# Mutating a nanobody against ribosomal protein bS6

Target, bacterial small ribosomal subunit protein bS6: MRKYELMLILNPELGDAGAATLLAEVKTELEAVGTKIDKEDIWGVKDLAYKINNSKTGYYVLFNLSLEKGDFFAVTNHFNLKKDIWRNMFVRLED

Starting nanobody, numbered sequentially along the chain: QVQLQESGGGLVQAGGSLRLSCAASGTTSIIEYMGWYRQAPGKERELVAGIWYDGNTIYADSVKGRFTISRDNAKNTVYLQMNSLKPEDTAVYYCAVSIKSPGEPGVYVRYWGQGTQVTVSS

A model of the two together, with the target as the first chain:
């Protein structure tokens, strides 16, 4: 079972309700490729050192994930196309 | 392979300051992300602060305003300036880096240092 961290920065203009809706879509896509979501850590709106999309803030979320088979290539490409996901970074954790 | 060397830990009185450094070697790839994590005895390792290649940062709420993360991309080195230290900050501090995976497109690999002890006495 491979362990991963997923960092997301979402559009802060979504608010908590909009972010929850987008995160539900994210979780559905992760589960569709066989991902177990071990933890979701919502940090909320945080200051950015540099602007993203002319914004001084971003909505931060961290996931801990487990994946038995497959990879995140298709999911990464799909997340890169979502306008309200400003950044995504999958990191394989050393077991 | 990738090696990380932390330095700057030690014993300090509450209200004092320490500066941690971590130099990465053994790679010619761009280090996309560098971060500081800490682990107190009996607790899980937690993110303290992170910094991306473009200079964007994130801080845990417990350290915001007291700690400052920075990086020197030419030296592949990350720093953590820790001011107004509290006994609750006592932990082993680990640096970590994330570099593109050669074998998994769209994924990064995280490498960890050996850790440096920070002890804040009352």
């Amino acid at each position: 079972m491979r362990k991963y961290e997923l960092m997301l920065i979402l559009n802060p203009e979504l608010g908590d309700a909009g972010a929850a809706t987008l995160l539900a879509e994210v979780k559905t896509e992760l589960e569709a490729v066989g991902t177990k979501i071990d933890k979701e850590d919502i940090w909320g709106v945080k200051d950015l050192a540099y602007k993203i999309n002319n914004s001084k803030t971003g909505y931060y979320v961290l996931f801990n994930l487990s994946l038995e088979k497959g990879d995140f290539f298709a999911v990464t490409n799909h997340f890169n196309l979502k306008k309200d996901i400003w950044r995504n970074m999958f990191v394989r954790l050393e077991d | 392979q990738v090696q990380l060397q932390e330095s700057g830990g030690g014993l300090v009185q509450a209200g004092g300051s320490l500066r941690l450094s971590c130099a990465a070697s053994g790679t010619t790839s761009i280090i996309e992300y560098m971060g500081w994590y800490r682990q107190a005895p009996g607790k899980e390792r937690e993110l303290v602060a992170g910094i991306w290649y473009d200079g964007n940062t994130i801080y845990a709420d417990s350290v915001k305003g007291r700690f400052t993360i920075s990086r020197d991309n030419a030296k592949n080195t990350v720093y953590l300036q820790m001011n107004s230290l509290k006994p609750e900050d006592t932990a082993v501090y680990y640096c970590a880096v994330s570099i593109k995976s050669p074998g998994e497109p769209g994924v990064y690999v995280r490498y960890w240092g050996q850790g440096t002890q920070v002890t804040v006495s009352s």

All structures and binding effects described here are predicted by computation, not measured.

## Trial 1: G55A/P105Q

With G55A/P105Q, the binder's predicted hold on the target is essentially unchanged. In CDR2, alanine turns glycine's glancing contact with target Y50 into a closer one. In CDR3, glutamine rests against target F73, as proline does. The starting design remains the baseline.

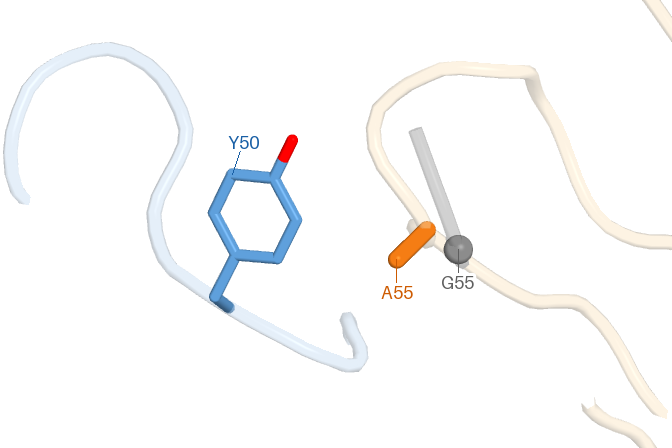
G55A beside target Y50, with the old side chain gray, the new one orange and target residues blue. The close-ups each come from a single predicted structure, whose polar contacts are dashed; only those that persist from model to model count as bonds in the text.

## Trial 2: D54W/N56L/Y108V

Variant D54W/N56L/Y108V is predicted to lower affinity, and has no reliable docked structure. In the baseline, D54 forms a salt bridge with target R87, N56 hydrogen-bonds to the backbone of target A49 and Y50, and Y108 covers target M89 and V91. Losing two polar partners and an aromatic ring could each contribute.

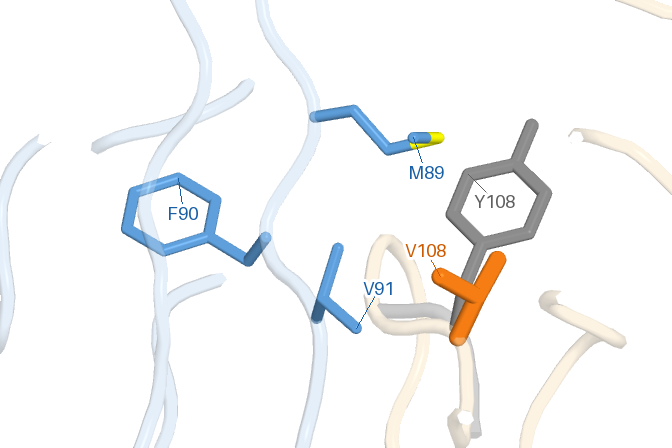
Y108V with target M89, F90 and V91.

## Trial 3: Y33W/S98Y

The Y33W/S98Y variant is expected to bind far better, and becomes the baseline. In CDR1, W33 keeps its contact with target M89 and adds M7. In CDR3, Y98 extends serine's contact with target V91 to M7 and M89, and hydrogen-bonds to target E5. Binder R110 loses its salt bridge to that glutamate. The larger rings plausibly bury more of this hydrophobic strand surface, though neither can be credited alone.

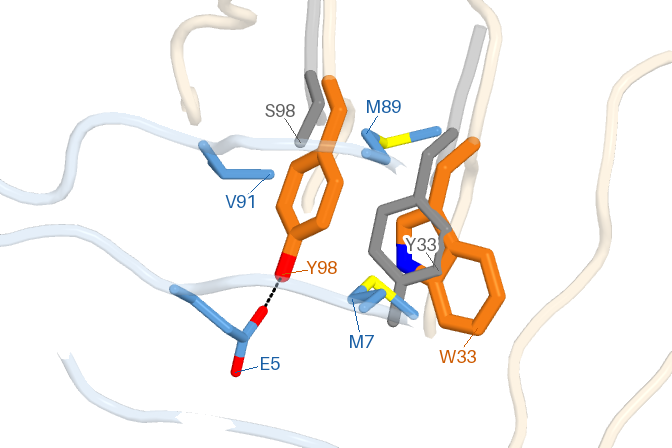
S98Y and Y33W with target E5, M7, M89 and V91.

## Trial 4: Y98A/V107L/Y108W

With Y98A/V107L/Y108W, the modelled hold loosens sharply, and the binder's placement becomes uncertain. Alanine removes the ring at 98, while the other mutations enlarge V107, which sits against target Y4 and F90, and Y108, whose backbone pairs with target F90 and R92. Crowding along this strand is one possible cause.

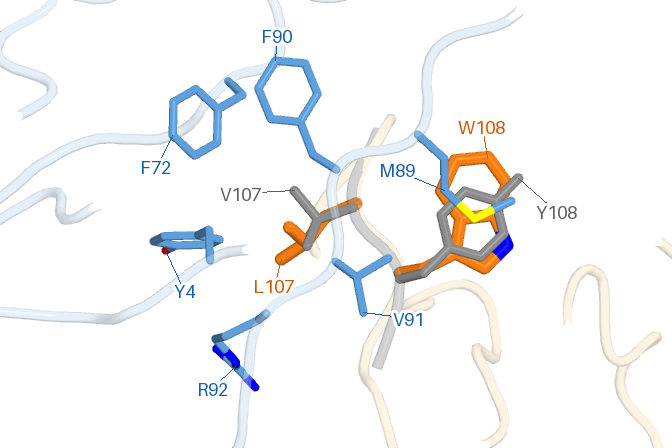
Y108W and V107L with target Y4, F72 and M89 through R92.

## Trial 5: Y59M/Y108L

Variant Y59M/Y108L is computed to reduce affinity greatly, with no dependable model of the complex. Binder Y59 only grazes target W43 and K46, so suspicion falls more on Y108. Leucine is hydrophobic, but may cover target M89 and V91 less well than a flat ring.

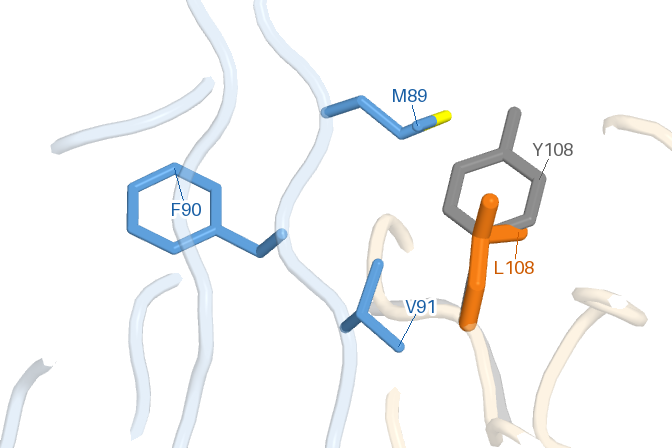
Y108L with target M89, F90 and V91.

## Trial 6: N56R/E104H

The N56R/E104H variant is predicted to be far less able to bind, and finds no convincing position. Baseline E104 forms salt bridges with target R2 and R92 and a hydrogen bond with target Y4. Histidine removes that negative charge, while arginine replaces the compact amide at 56 and may bring positive charge near target R87.

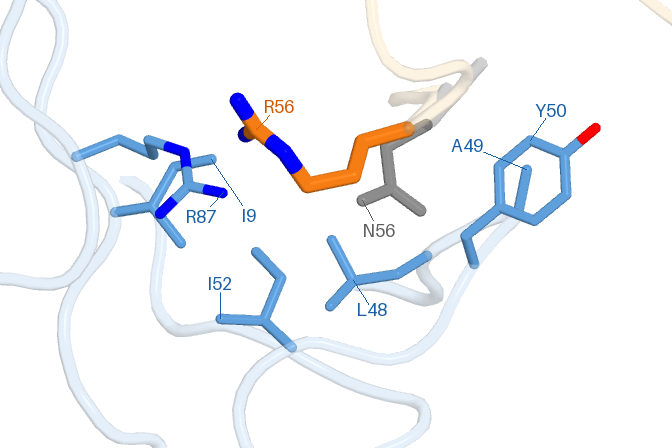
N56R with target I9, L48, A49, Y50, I52 and R87.

## Trial 7: G103T/G106L/V107T

With G103T/G106L/V107T, the predicted hold tightens greatly, and all three enter the baseline. Where G106 only brushes target T76 and F90, leucine settles against the target's helical F73 and T76. T107 keeps valine's contacts with target Y4 and F90, and position 103 makes no lasting contact either way. The added burial at 106 is the likeliest explanation, although replacing two glycines may also stiffen CDR3.

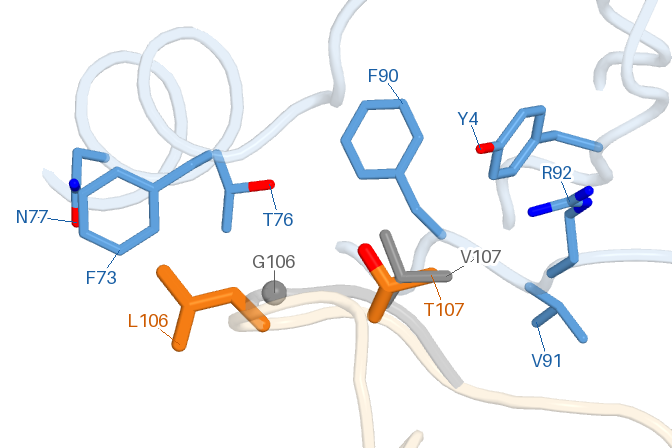
V107T and G106L with target Y4, F73, T76, N77 and F90 through R92.

## Trial 8: W52F/Y108I

Variant W52F/Y108I is expected to lower affinity sharply, and its binding mode is unresolved. Baseline W52 touches target I9, R87 and M89 and hydrogen-bonds to target Y60. Phenylalanine is smaller and lacks the indole NH. Isoleucine also removes the ring at 108, so either change may be responsible.

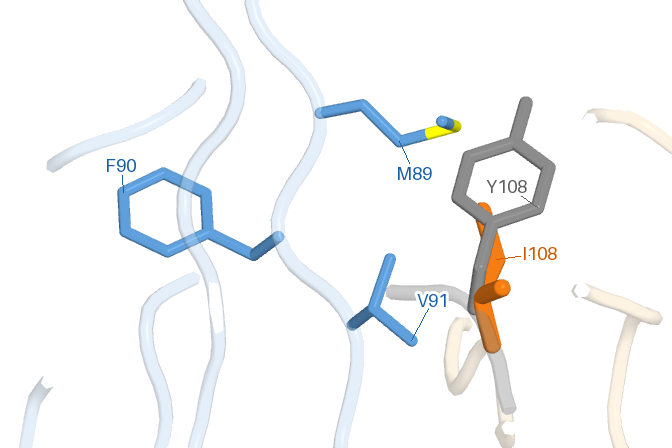
Y108I with target M89, F90 and V91.

## Trial 9: E32D/N56D/I58G

The E32D/N56D/I58G variant is modelled as a far weaker binder, without a trustworthy orientation. Aspartate shortens the reach of E32 toward target M89. At 56, it cannot donate side-chain hydrogen bonds as asparagine can. Glycine removes the side chain that I58 lays against target W43, K46 and Y60.

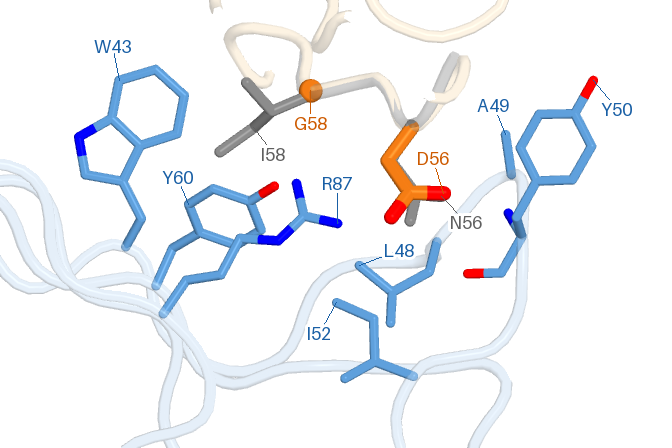
N56D and I58G, overlaid on the earlier design's pose, with target W43, L48, A49, Y50, I52, Y60 and R87.

## Trial 10: N56W/I58Y/Y108V

With N56W/I58Y/Y108V, the computed hold loosens greatly, and no docking is credible. The two large CDR2 rings may not fit where N56 meets the target's L48–Y50 loop and I58 meets target W43. Valine again takes away the ring at 108, so the causes cannot be separated.

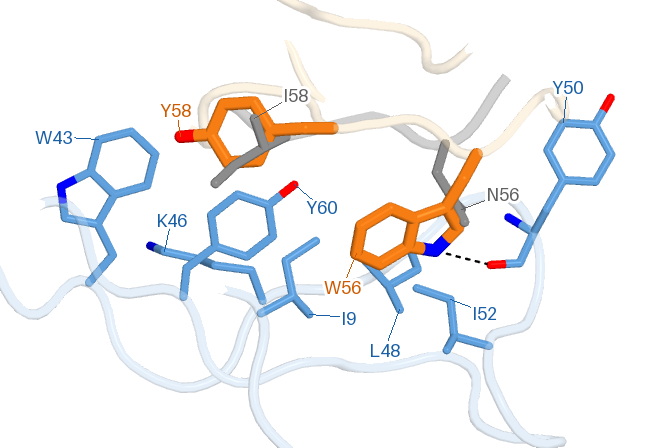
N56W and I58Y with target I9, W43, K46, L48, Y50, I52 and Y60.

## Trial 11: Y98F/Y108K/R110K

Variant Y98F/Y108K/R110K is predicted to lose much affinity, although most contacts survive. F98 loses the hydrogen bond to target E5, but K110 gains a salt bridge there, and K108 retains the backbone pairing. Binder E32 leaves target M89, and binder W52 leaves target Y60 and R87. Placing a charged lysine over hydrophobic target M89 and V91 may carry a cost that contacts alone do not reveal.

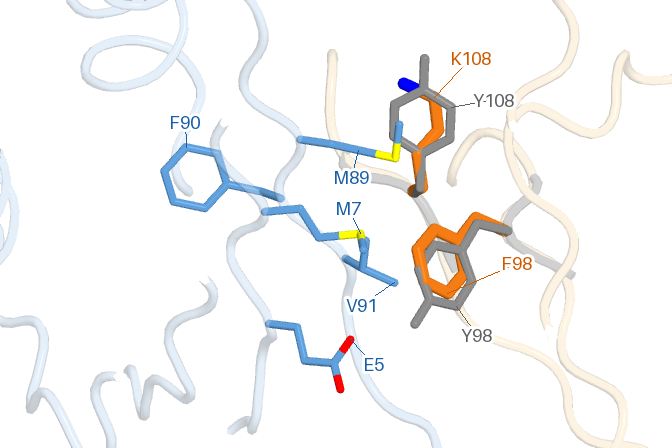
Y108K and Y98F with target E5, M7, M89, F90 and V91.

## Trial 12: Y98S/Y108F

The Y98S/Y108F variant is expected to bind better, and becomes the baseline. F108 preserves tyrosine's contacts without its hydroxyl. The restored S98 touches only target V91, but target E5 gains a hydrogen bond from framework Y37 and recovers its salt bridge with binder R110. Framework E44 also pairs with target K39, while binder W52 loses target Y60 and M89. The new polar contacts may outweigh the losses, and the ring at 98 proves dispensable in this setting.

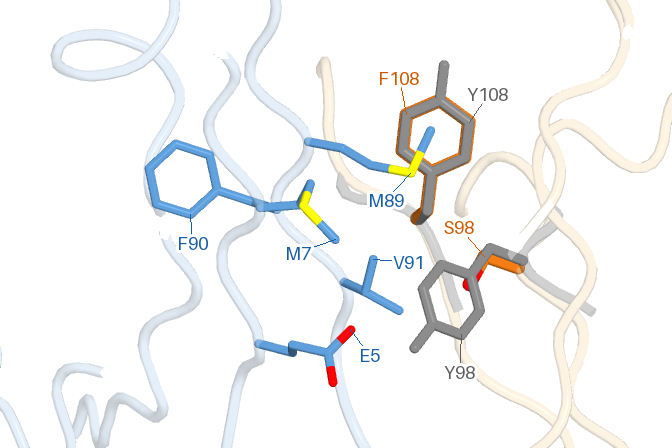
Y108F and Y98S with target E5, M7, M89, F90 and V91.

## Trial 13: W52K/G55Y

With W52K/G55Y, the predicted hold loosens sharply. Y55 leans on target Y50, but K52 keeps none of tryptophan's contacts with target I9 and R87. Binder D54 also loses its salt bridge to R87, and binder N56 leaves target L48. This suggests that the indole helps seat CDR2, whereas lysine may be repelled by the target's arginine.

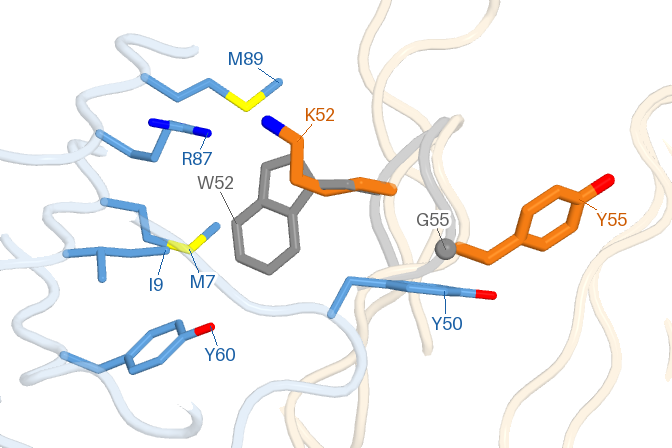
W52K and G55Y with target M7, I9, Y50, Y60, R87 and M89.

## Trial 14: E32Y/L106F

Variant E32Y/L106F is computed to lower affinity greatly, and docks differently. Y32 keeps target M89 and adds a hydrogen bond to target E5, but F106 leaves target F73 and T76 for D41, W43 and the K46 backbone. These contacts belong to a rearranged complex and do not show which mutation drives the move.

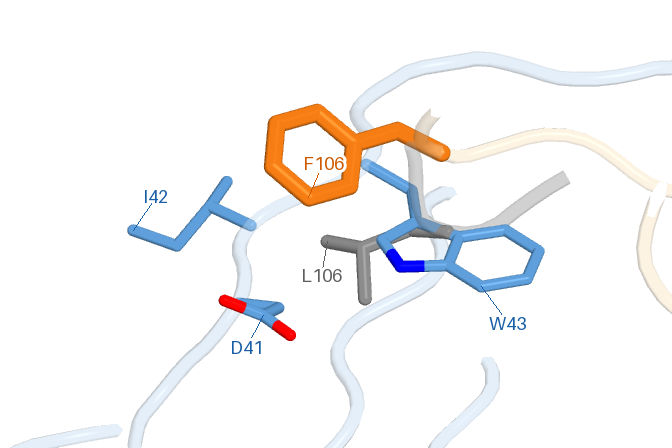
L106F, with the old binder overlaid on the new pose, beside target D41, I42 and W43.

## Trial 15: G55E/S98A/E104G

The G55E/S98A/E104G variant is predicted to be less able to bind. E55 meets target Y50, A98 adds target M89, and binder W52 regains target Y60 and M89. Glycine at 104, however, gives up both salt bridges, to target R2 and R92, and the hydrogen bond to target Y4. That loss probably outweighs the gains.

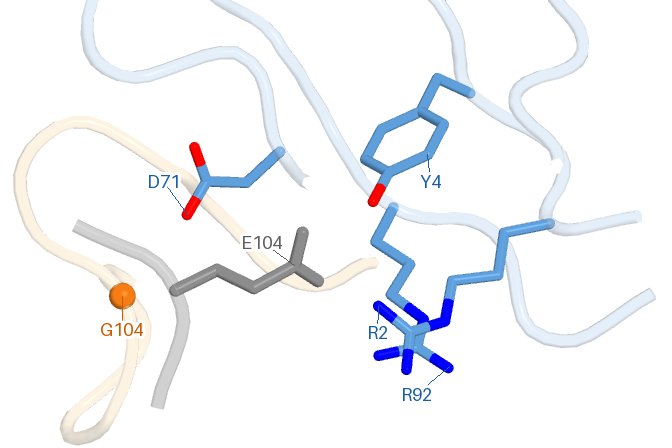
E104G with target R2, Y4, D71 and R92.

## Trial 16: N56M/I58L/R110G

With N56M/I58L/R110G, the modelled hold loosens greatly. M56 reaches target I9 and R87 but loses the hydrogen bonds to the target's A49 and Y50 backbone, while L58 largely preserves isoleucine's contacts. G110 keeps its backbone bond to target R92 but loses target V91, L93 and the salt bridge to E5, which also parts from binder Y37. The added nonpolar contact apparently cannot compensate.

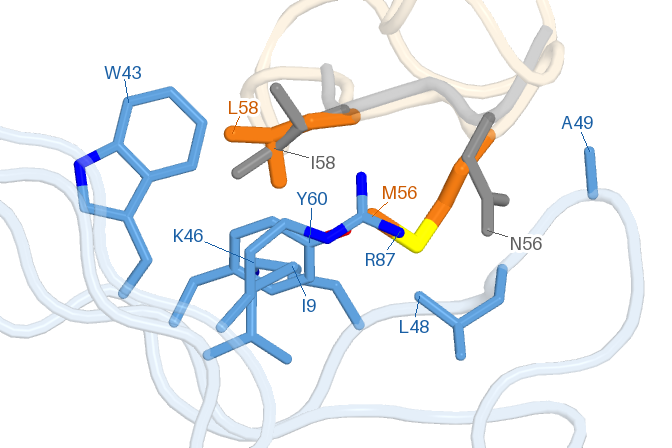
N56M and I58L with target I9, W43, K46, L48, A49, Y60 and R87.

## What the predictions favor

The best design is the baseline from trial 12. It carries Y33W/G103T/G106L/V107T/Y108F, has a confidently modelled interface, and is predicted to bind far better than the starting nanobody.

Final sequence: QVQLQESGGGLVQAGGSLRLSCAASGTTSIIEWMGWYRQAPGKERELVAGIWYDGNTIYADSVKGRFTISRDNAKNTVYLQMNSLKPEDTAVYYCAVSIKSPTEPLTFVRYWGQGTQVTVSS

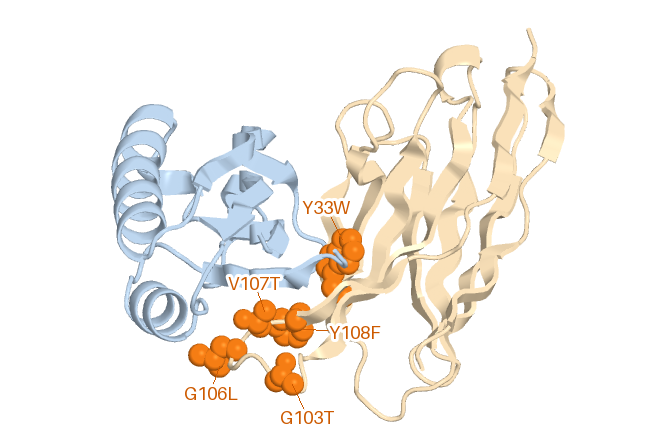
The final complex, with the target pale blue, the binder pale orange and side chains that differ from the start as orange spheres.

Because every trial combines mutations, preferences at single positions are inferences. The predictions favor a CDR3 whose backbone at 108 and 110 pairs with the target's F90–R92 strand. Over target M89 and V91, they favor phenylalanine or tyrosine at binder 108, with tryptophan at 33 and a small serine sufficing at 98. Leucine at binder 106 suits the target's helical F73 and T76. In CDR2, W52 covers target I9 and R87, N56 bonds to the target's loop backbone, and I58 meets target W43 and Y60.

Complementary charges surround this core: binder E104 with target R2 and R92, binder R110 with target E5, and binder D54 with target R87. Framework E44, D61 and K64 pair with target K39, K46 and D47, respectively.

The changes to avoid are those that recur in variants predicted to bind worse: replacing binder W52, N56 or E104, or putting an aliphatic residue at 108. Lysine or tryptophan at 108 also warrants caution, as does trading a polar anchor for extra hydrophobic contact.